Substitutions in a nanobody against a luciferase-like domain-containing protein

The site on this luciferase-like domain-containing protein poses a mixed chemical problem. A strand offers backbone groups that need hydrogen-bond partners, hydrophobic side chains from strands and a helix form the adjoining surface, and charges of both signs lie nearby. All structures and binding outcomes described here come from computational prediction, not from measurement.

Target sequence: MTTRERARAKANTQQMAQYTELWIVGHPADVAALVHTASRSGLLAYVSPPASMGGDDPRIRRYLRLRAHRTR

Starting nanobody: EVQLVESGGGLVKPGGSLRLSCAASGFTLSNYEMAWFRQAPGKEREFVSAILIFGLILYADSVKGRFTISRDNAKNSLYLQMNSLRAEDTAVYYCARSFYVSIRPDESLYQYWGQGTLVTVSS

Here is the predicted structure of the unmutated complex.
């Protein structure tokens, strides 16, 4: 394992401990609006590509990872 | 185990006020989208208000300006302050939790529900 790979693995472990994970669900325009809000919060670390909810549900879902932000 | 217990319902005259409480146990309330729904006799359960984990607060048009959702993280509780009550507000009110987040909540997105608390607005 290279020095870069070791540093990446350590950073990922620390980042995962600092994240809130959630699924945003809705029609594409609604999901886009919430992703935009999450992006403007400054806490958005990752957003997945859209995926269908499955079955007969016409809505999509996107997975988000938000930094856990603690002020005082 | 996840539990949601509503309280504060009762009989009130039109124009009056009530505050509903929802005590949550088995989870940290602030980590989830939480909502109030209501169901009048013979009607479908309808959305009333939600508080999202981003701090965004949603209200049904019929209650905007009269109802206020809030939470108290220290007490792990959700509240609904209902002012200027009308006869059409008569319903069983339910507290609910979802692990999804949506700006157009509907009951199909919520997995956990309280038993409900009855609000009757009548002369």
């Amino acid at each position: 394992m290279t020095t870069r790979e070791r540093a990446r693995a350590k950073a990922n472990t620390q980042q995962m401990a600092q994240y809130t994970e959630l699924w945003i669900v809705g029609h594409p325009a609604d999901v886009a609006a919430l992703v935009h809000t999450a992006s403007r919060s400054g806490l958005l670390a990752y957003v997945s590509p859209p995926a269908s909810m499955g079955g007969d549900d016409p809505r999509i879902r996107r997975y988000l990872r938000l930094r856990a932000h603690r002020t005082r | 185990e996840v539990q949601l217990v509503e309280s504060g319902g009762g009989l009130v005259k039109p124009g009056g006020s009530l505050r509903l409480s929802c005590a949550a146990s088995g989870f940290t309330l602030s980590n989830y989208e939480m909502a109030w729904f209501r169901q009048a006799p013979g009607k479908e359960r309808e959305f009333v208000s939600a508080i999202l984990i981003f701090g965004l607060i949603l209200y049904a048009d019929s209650v905007k300006g009269r109802f206020t959702i809030s939470r108290d993280n220290a007490k792990n509780s959700l509240y609904l302050q209902m002012n200027s009550l009308r006869a059409e507000d008569t319903a069983v009110y339910y507290c609910a939790r979802s692990f999804y987040v949506s700006i157009r909540p509907d009951e199909s997105l919520y997995q956990y529900w309280g038993q409900g608390t009855l609000v009757t607005v009548s002369s």

Residues are numbered sequentially along each chain, not by an antibody scheme. In the starting model, the binder's CDR3 loop runs along target Leu22 to Val25 and forms salt bridges with target Asp30 and Arg59. CDR2 rests against target Leu22, Ala38 and Leu66. Each variant is built on and compared with the current lead, initially this starting design.

V101M/I103Y enlarges two CDR3 side chains. Binder Val101 lies against target Leu22 and Ile24 and pairs its backbone with Trp23 and Val25, while binder Ile103 contacts Asp30 and Leu34 on the target helix. The pair is predicted to impair binding. No reliable bound arrangement emerges; crowding between strand and helix is possible, but either substitution could be responsible.

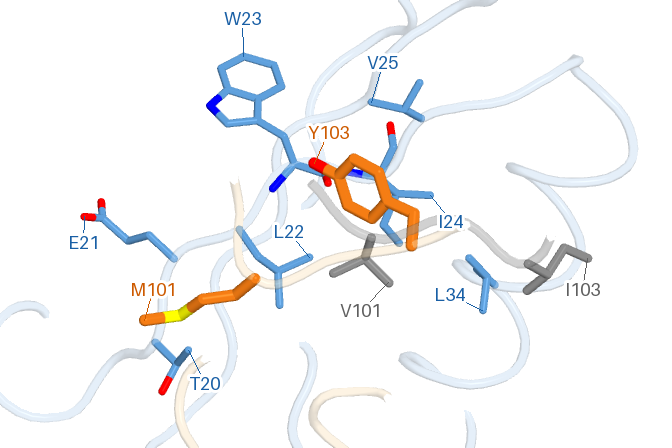
V101M/I103Y overlaid on the lead's pose, with old side chains gray, new ones orange and target residues, including Leu22, Ile24 and Leu34, blue. Throughout, dashed lines are the polar contacts of just the one model drawn; the text counts only contacts that most of the models share.

L58R/Y100M/L109F alters both loops. Binder Tyr100 covers target Trp23, Val25 and Met53, binder Leu109 grazes target Val25 and Arg59, and Leu58 in CDR2 has no consistent partner. Predicted binding is reduced. The nanobody cannot be placed with confidence, and loss of the tyrosine's broad ring is only one candidate cause.

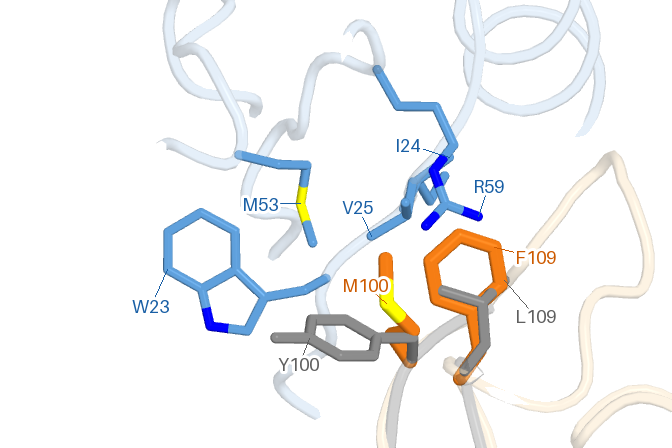
Y100M and L109F overlaid on the lead's pose near target Trp23, Val25, Met53 and Arg59.

Y100M/P105S again replaces the ring over target Trp23 and Val25, along with a CDR3 proline that makes no lasting contact. This variant is expected to reduce affinity, and its bound position is uncertain. Suspicion falls on the recurring methionine, although removing proline could also loosen the loop.

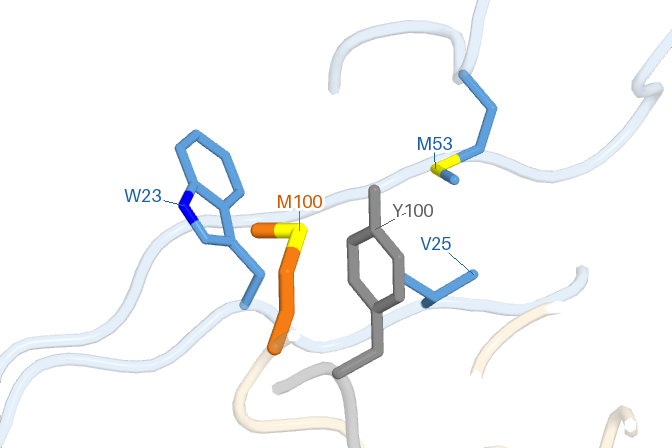
Y100M superimposed on the lead's pose beside target Trp23, Val25 and Met53.

L52Y/Y100I/V101M replaces the binder's strand-contacting Tyr100 and Val101, plus CDR2 Leu52, which only brushes target Leu34. Predicted binding is improved, and this variant becomes the current lead. Binder Ile100 keeps target Trp23 and Val25 but gives up Met53, binder Met101 preserves the valine's packing and backbone bonds, and binder Tyr52 has no regular contact. Isoleucine's β-branching may favor an extended backbone, and methionine may fill the space better, but the contacts do not explain the gain or assign it to one substitution.

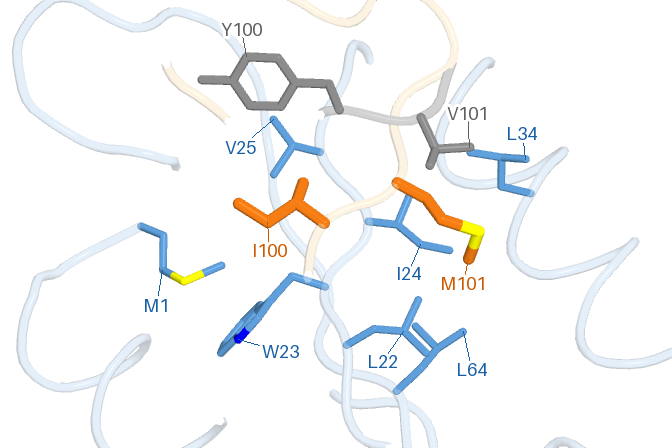
Y100I and V101M beside target Leu22, Trp23, Ile24 and Val25.

I100L/R104K/Q111Y changes three CDR3 residues. Binder Ile100 rests on target Trp23 and Val25, binder Arg104 forms the salt bridge to target Asp30, and binder Gln111 has no persistent contact. Predicted binding is sharply reduced, with no well-defined complex. Leucine lacks β-branching and lysine lacks arginine's forked hydrogen-bonding group, so even these conservative exchanges may matter, though their effects cannot be separated from that of Q111Y.

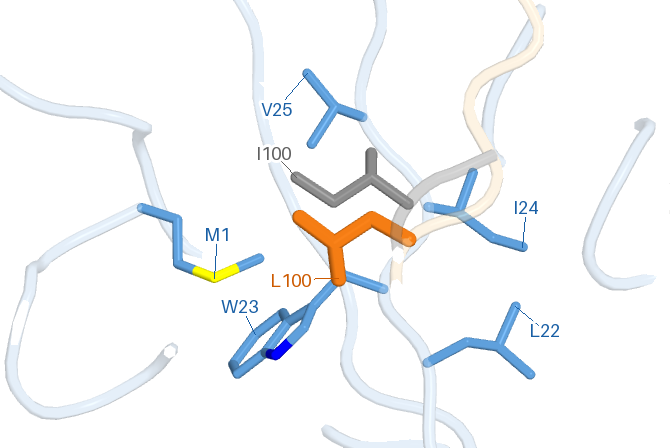
I100L overlaid on the lead's pose next to target Trp23 and Val25.

I103Y alone replaces the binder isoleucine lying against target Asp30 and Leu34. It is predicted to impair binding severely, with no dependable model of the complex. The space beside the helix probably cannot accommodate a long, rigid ring. This also makes I103Y the likelier cause of the earlier V101M/I103Y result.

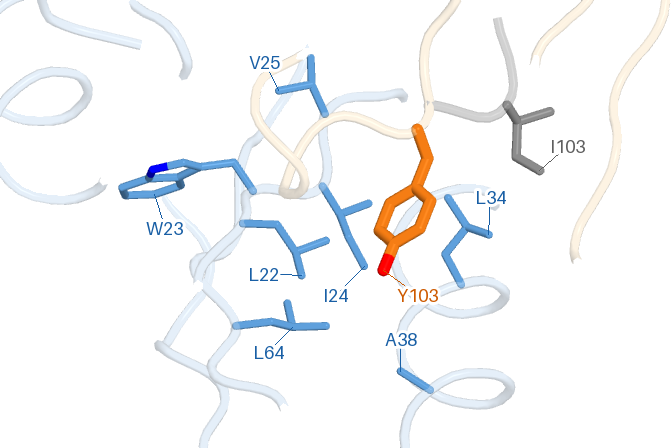
I103Y superimposed on the lead's pose among target Leu22, Ile24 and Leu34.

L109K puts a charge at a CDR3 position where the current lead's leucine sits against target Val25. It is expected to reduce affinity greatly, and the nanobody finds no clear placement. Lysine likely covers the valine poorly, and it may also be repelled by nearby target Arg59.

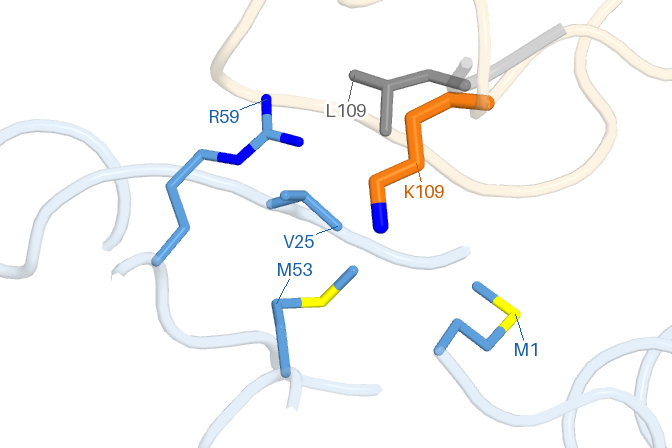
L109K overlaid on the lead's pose near target Val25 and Arg59.

F99N/I100M/L109F changes three residues facing the target strand. Binder Phe99 shares a backbone hydrogen bond with target Trp23, binder Ile100 touches target Trp23 and Val25, and binder Leu109 also meets that valine. Predicted binding is reduced, and the new contacts cannot be trusted. Every variant carrying Met100 has fallen behind, suggesting that a flexible, unbranched chain suits this position poorly, though it always comes with other substitutions.

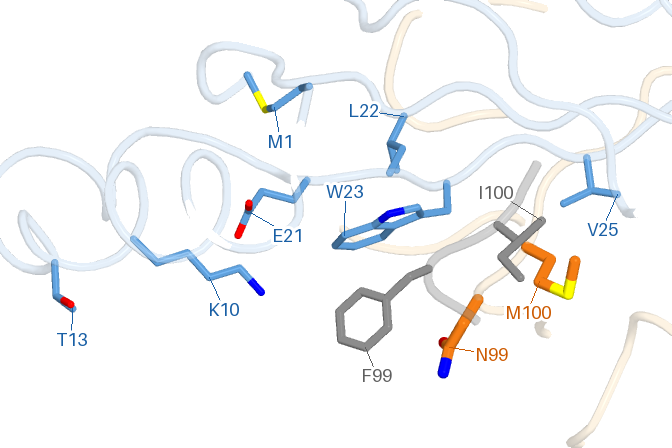
F99N and I100M near target Glu21, Leu22, Trp23 and Val25.

I100S/Q111E places a small polar residue where binder Ile100 covers target Trp23 and Val25, and an acid at binder Gln111, which has no regular partner. The variant is predicted to impair binding strongly and gives no convincing complex. Lost hydrophobic cover is the simplest explanation, although the added charge may contribute.

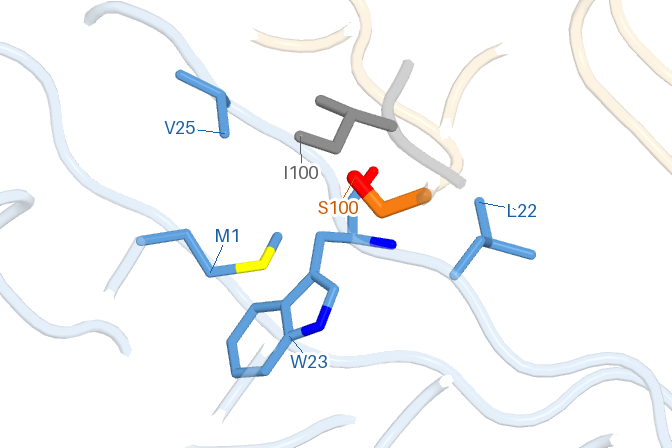
I100S superimposed on the lead's pose beside target Trp23 and Val25.

R104Y exchanges the CDR3 arginine that pairs with target Asp30 for a neutral aromatic residue. Predicted binding is greatly reduced, and the bound orientation becomes uncertain. Tyrosine cannot form a salt bridge, so this single substitution suggests that the charge pair helps anchor the loop to the helix.

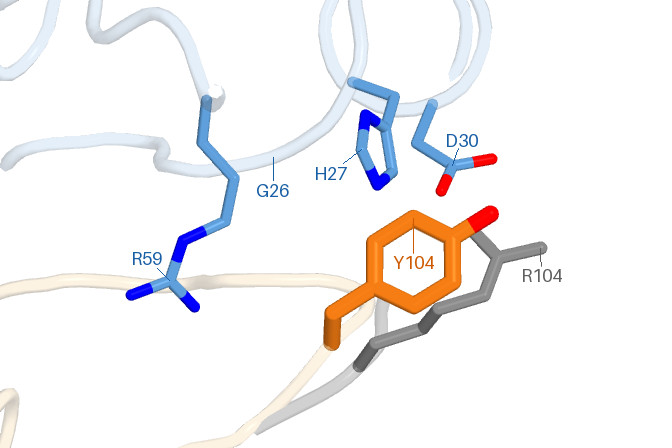
R104Y overlaid on the lead's pose near target Gly26, His27 and Asp30.

F99N alone replaces the binder phenylalanine whose backbone bonds to target Trp23. It is predicted to improve binding and is carried into the current lead. Binder Asn99 keeps the same hydrogen bond, so the contacts do not explain the gain. A smaller polar side chain may better suit surroundings that include target Lys10, Thr13 and Glu21. The earlier loss with F99N/I100M/L109F now points to I100M, L109F or both.

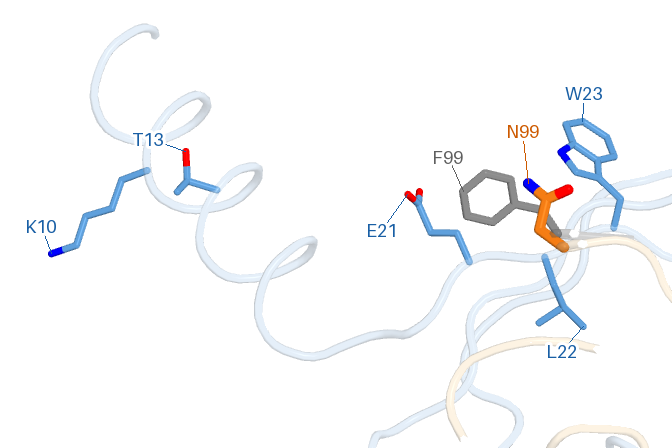
F99N among target Lys10, Thr13, Glu21 and Trp23.

D106E/E107P lengthens the CDR3 acid that bridges to target Arg59 and puts proline in place of binder Glu107, which makes no consistent contact. Predicted binding is essentially unchanged, and the current lead stays. Binder Glu106 retains the salt bridge, while binder Glu33 gains contact with target Leu22 and binder Met101 with target Leu34. Either acid seems able to reach the arginine in this setting, and the extra contacts bring no net benefit.

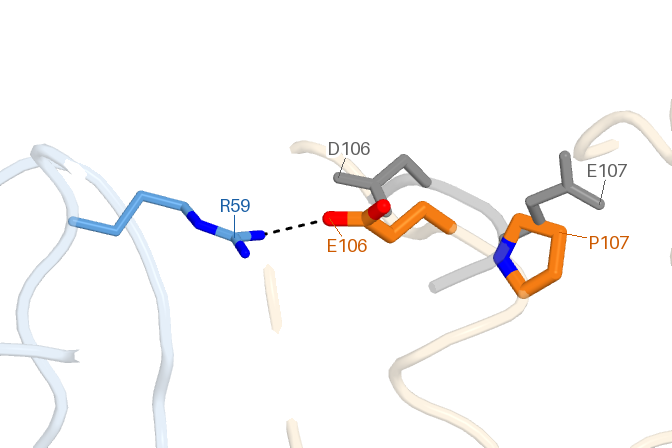
D106E/E107P beside target Arg59.

I103Y/D106E combines the longer acid opposite target Arg59 with tyrosine in place of the binder isoleucine on target Asp30 and Leu34. It is expected to reduce affinity substantially, and no credible bound structure results. Since Glu106 is tolerated in the preceding variant and Tyr103 is harmful alone, the ring is the probable cause.

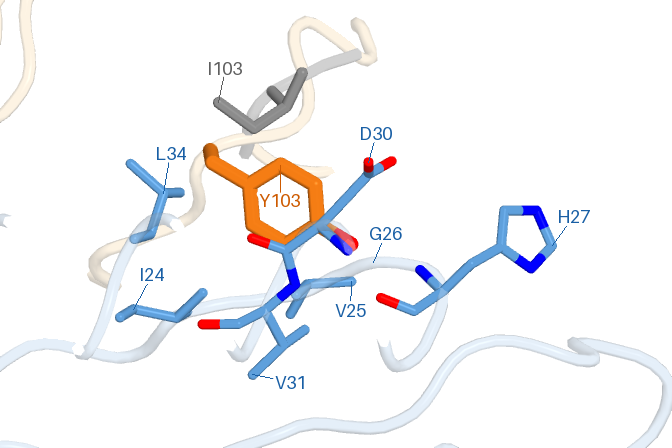
I103Y overlaid on the lead's pose near target Ile24, Asp30, Val31 and Leu34.

F54L/S108T makes one substitution in each loop. Phe54 in CDR2 lies across target Thr37, Ala38, Ser41 and Leu66, while Ser108 in CDR3 only skims target Arg59. Predicted binding is greatly improved, and the variant becomes the current lead. Binder Leu54 keeps the nonpolar target Ala38 and Leu66 and drops the polar Thr37 and Ser41, while binder Thr108 remains peripheral. Leucine may fit between helix and strand more comfortably than a flat ring, but threonine could also help shape CDR3, and neither is tested alone.

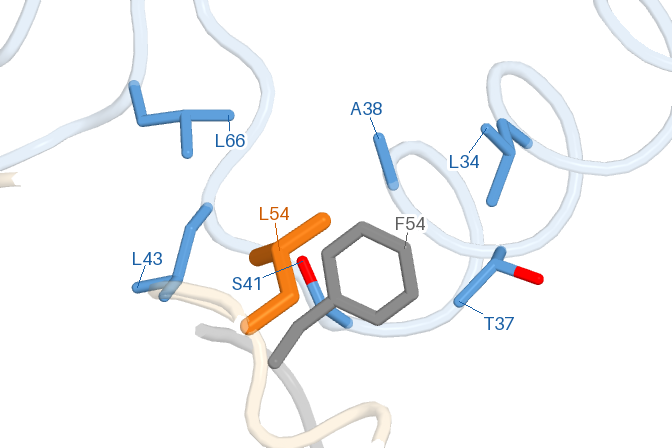
F54L among target Thr37, Ala38, Ser41 and Leu66.

L56W/M101L/D106E touches three parts of the interface. Leu56 in CDR2 grazes target Leu34, binder Met101 lies on target Leu22 and Ile24 while bonding to the strand's backbone, and binder Asp106 pairs with target Arg59. The combination is predicted to impair binding severely, leaving the nanobody's position unresolved. Tryptophan's bulk or leucine's shorter reach seems a likelier cause than the previously tolerated glutamate.

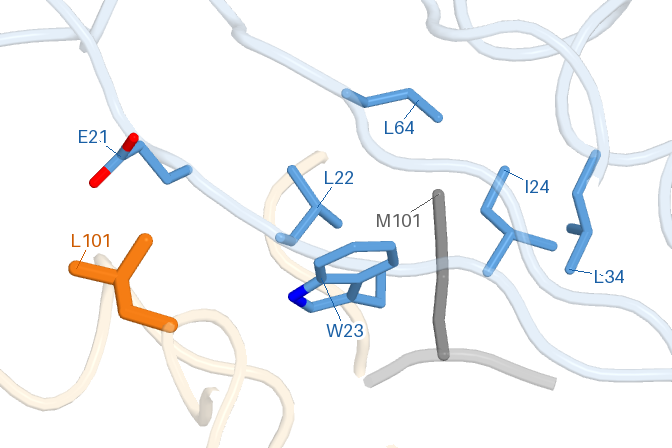
M101L superimposed on the lead's pose beside target Leu22, Ile24 and Leu34.

L54F/M101V restores two starting residues. Binder Leu54 contacts target Ala38 and Leu66, and binder Met101 contacts target Leu22 and Ile24. Predicted binding is sharply reduced. Binder Val101 keeps its backbone bonds but trades both of those side-chain partners for target Leu34, and binder Ile100 loses target Trp23. In CDR2, Phe54 adds target Leu22 and Ile53 picks up target Leu66. The two positions appear to share one hydrophobic surface that leucine and methionine fill better together, although their separate contributions remain unknown.

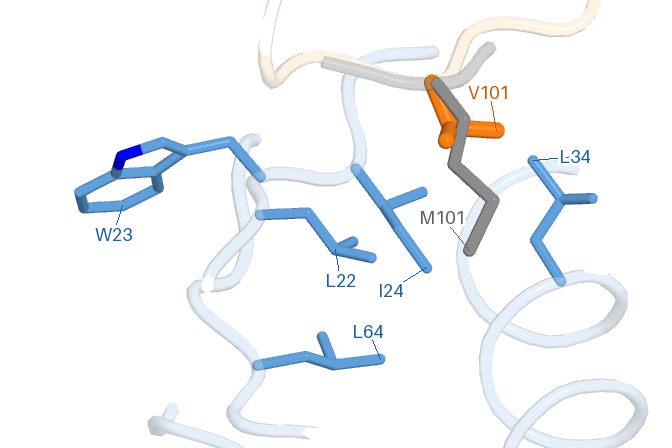
M101V among target Leu22, Trp23, Ile24 and Leu34.

E33L/D106Q neutralizes two binder acids: Glu33 in CDR1, which brushes target Leu22, and Asp106, the partner of target Arg59. It is expected to reduce affinity greatly, with no reliable complex. Loss of the salt bridge is a plausible cause, but the CDR1 substitution could matter as much.

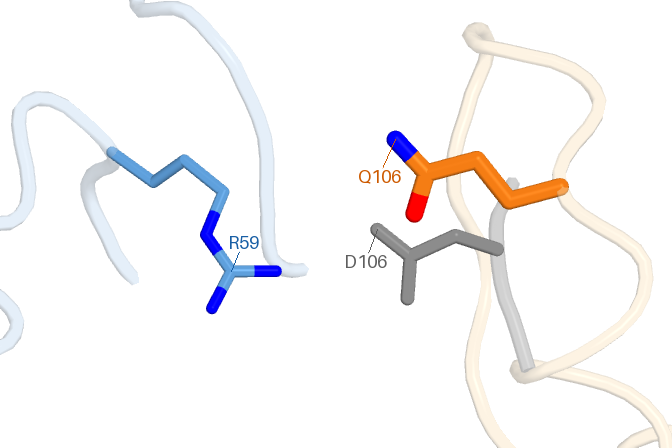
D106Q beside target Arg59.

E33Q alone converts that CDR1 glutamate, at the edge of target Leu22, to an amide of nearly the same size. Predicted binding is strongly reduced, and the bound arrangement is again uncertain. Such a light contact does not explain the loss. The charge may support the nanobody's own loop conformation, which would also fit the result with Leu33, so the preceding loss cannot be assigned to D106Q.

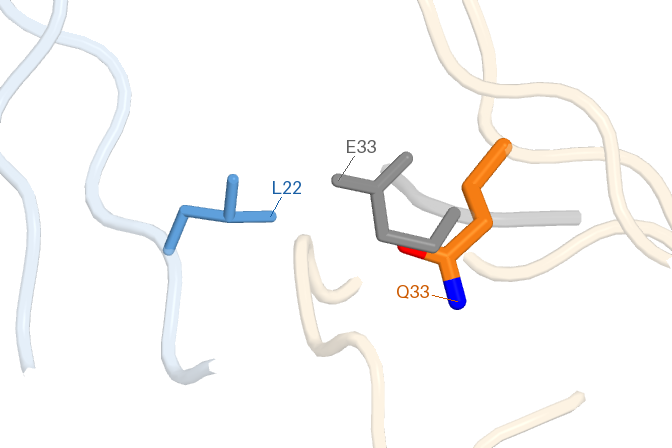
E33Q near target Leu22.

The best design overall is L52Y/F54L/F99N/Y100I/V101M/S108T. Its predicted binding is greatly improved over the starting nanobody, and its interface is modelled with confidence.

Final nanobody: EVQLVESGGGLVKPGGSLRLSCAASGFTLSNYEMAWFRQAPGKEREFVSAIYILGLILYADSVKGRFTISRDNAKNSLYLQMNSLRAEDTAVYYCARSNIMSIRPDETLYQYWGQGTLVTVSS

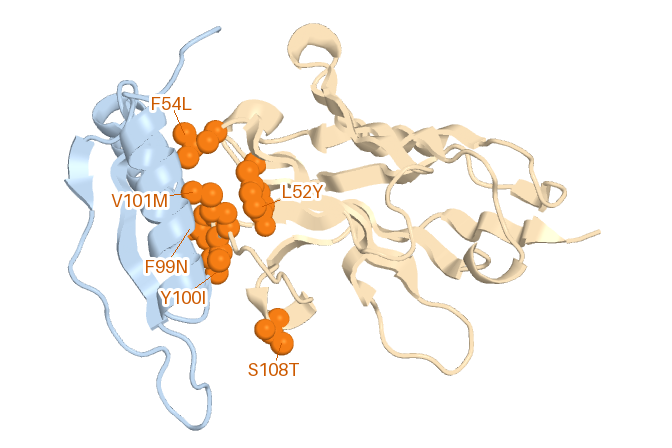
The final complex, with the target pale blue, the binder pale orange and side chains that differ from the start shown as orange spheres.

The predictions favor a binder whose CDR3 lies along the target strand, with positions 99, 101 and 102 hydrogen-bonding to the backbone of target Trp23 and Val25. Asparagine serves better than phenylalanine at 99. Around these bonds, the favored binder side chains are hydrophobic and nonaromatic: Ile100 on target Trp23 and Val25, Met101 on target Leu22 and Ile24, Ile103 on target Leu34, Leu109 on target Val25, and Leu54 on target Ala38 and Leu66. The preferences at 54, 100 and 101 rest on combined substitutions. Binder Arg104 opposite target Asp30 and an acid at 106 opposite target Arg59 complete the interface.

The predictions disfavor tyrosine at binder positions 103 and 104, lysine at 109, neutralizing Glu33 and, less certainly, methionine, leucine or serine at 100. Overall, they favor well-fitted, medium-sized side chains and preserved charges over added bulk.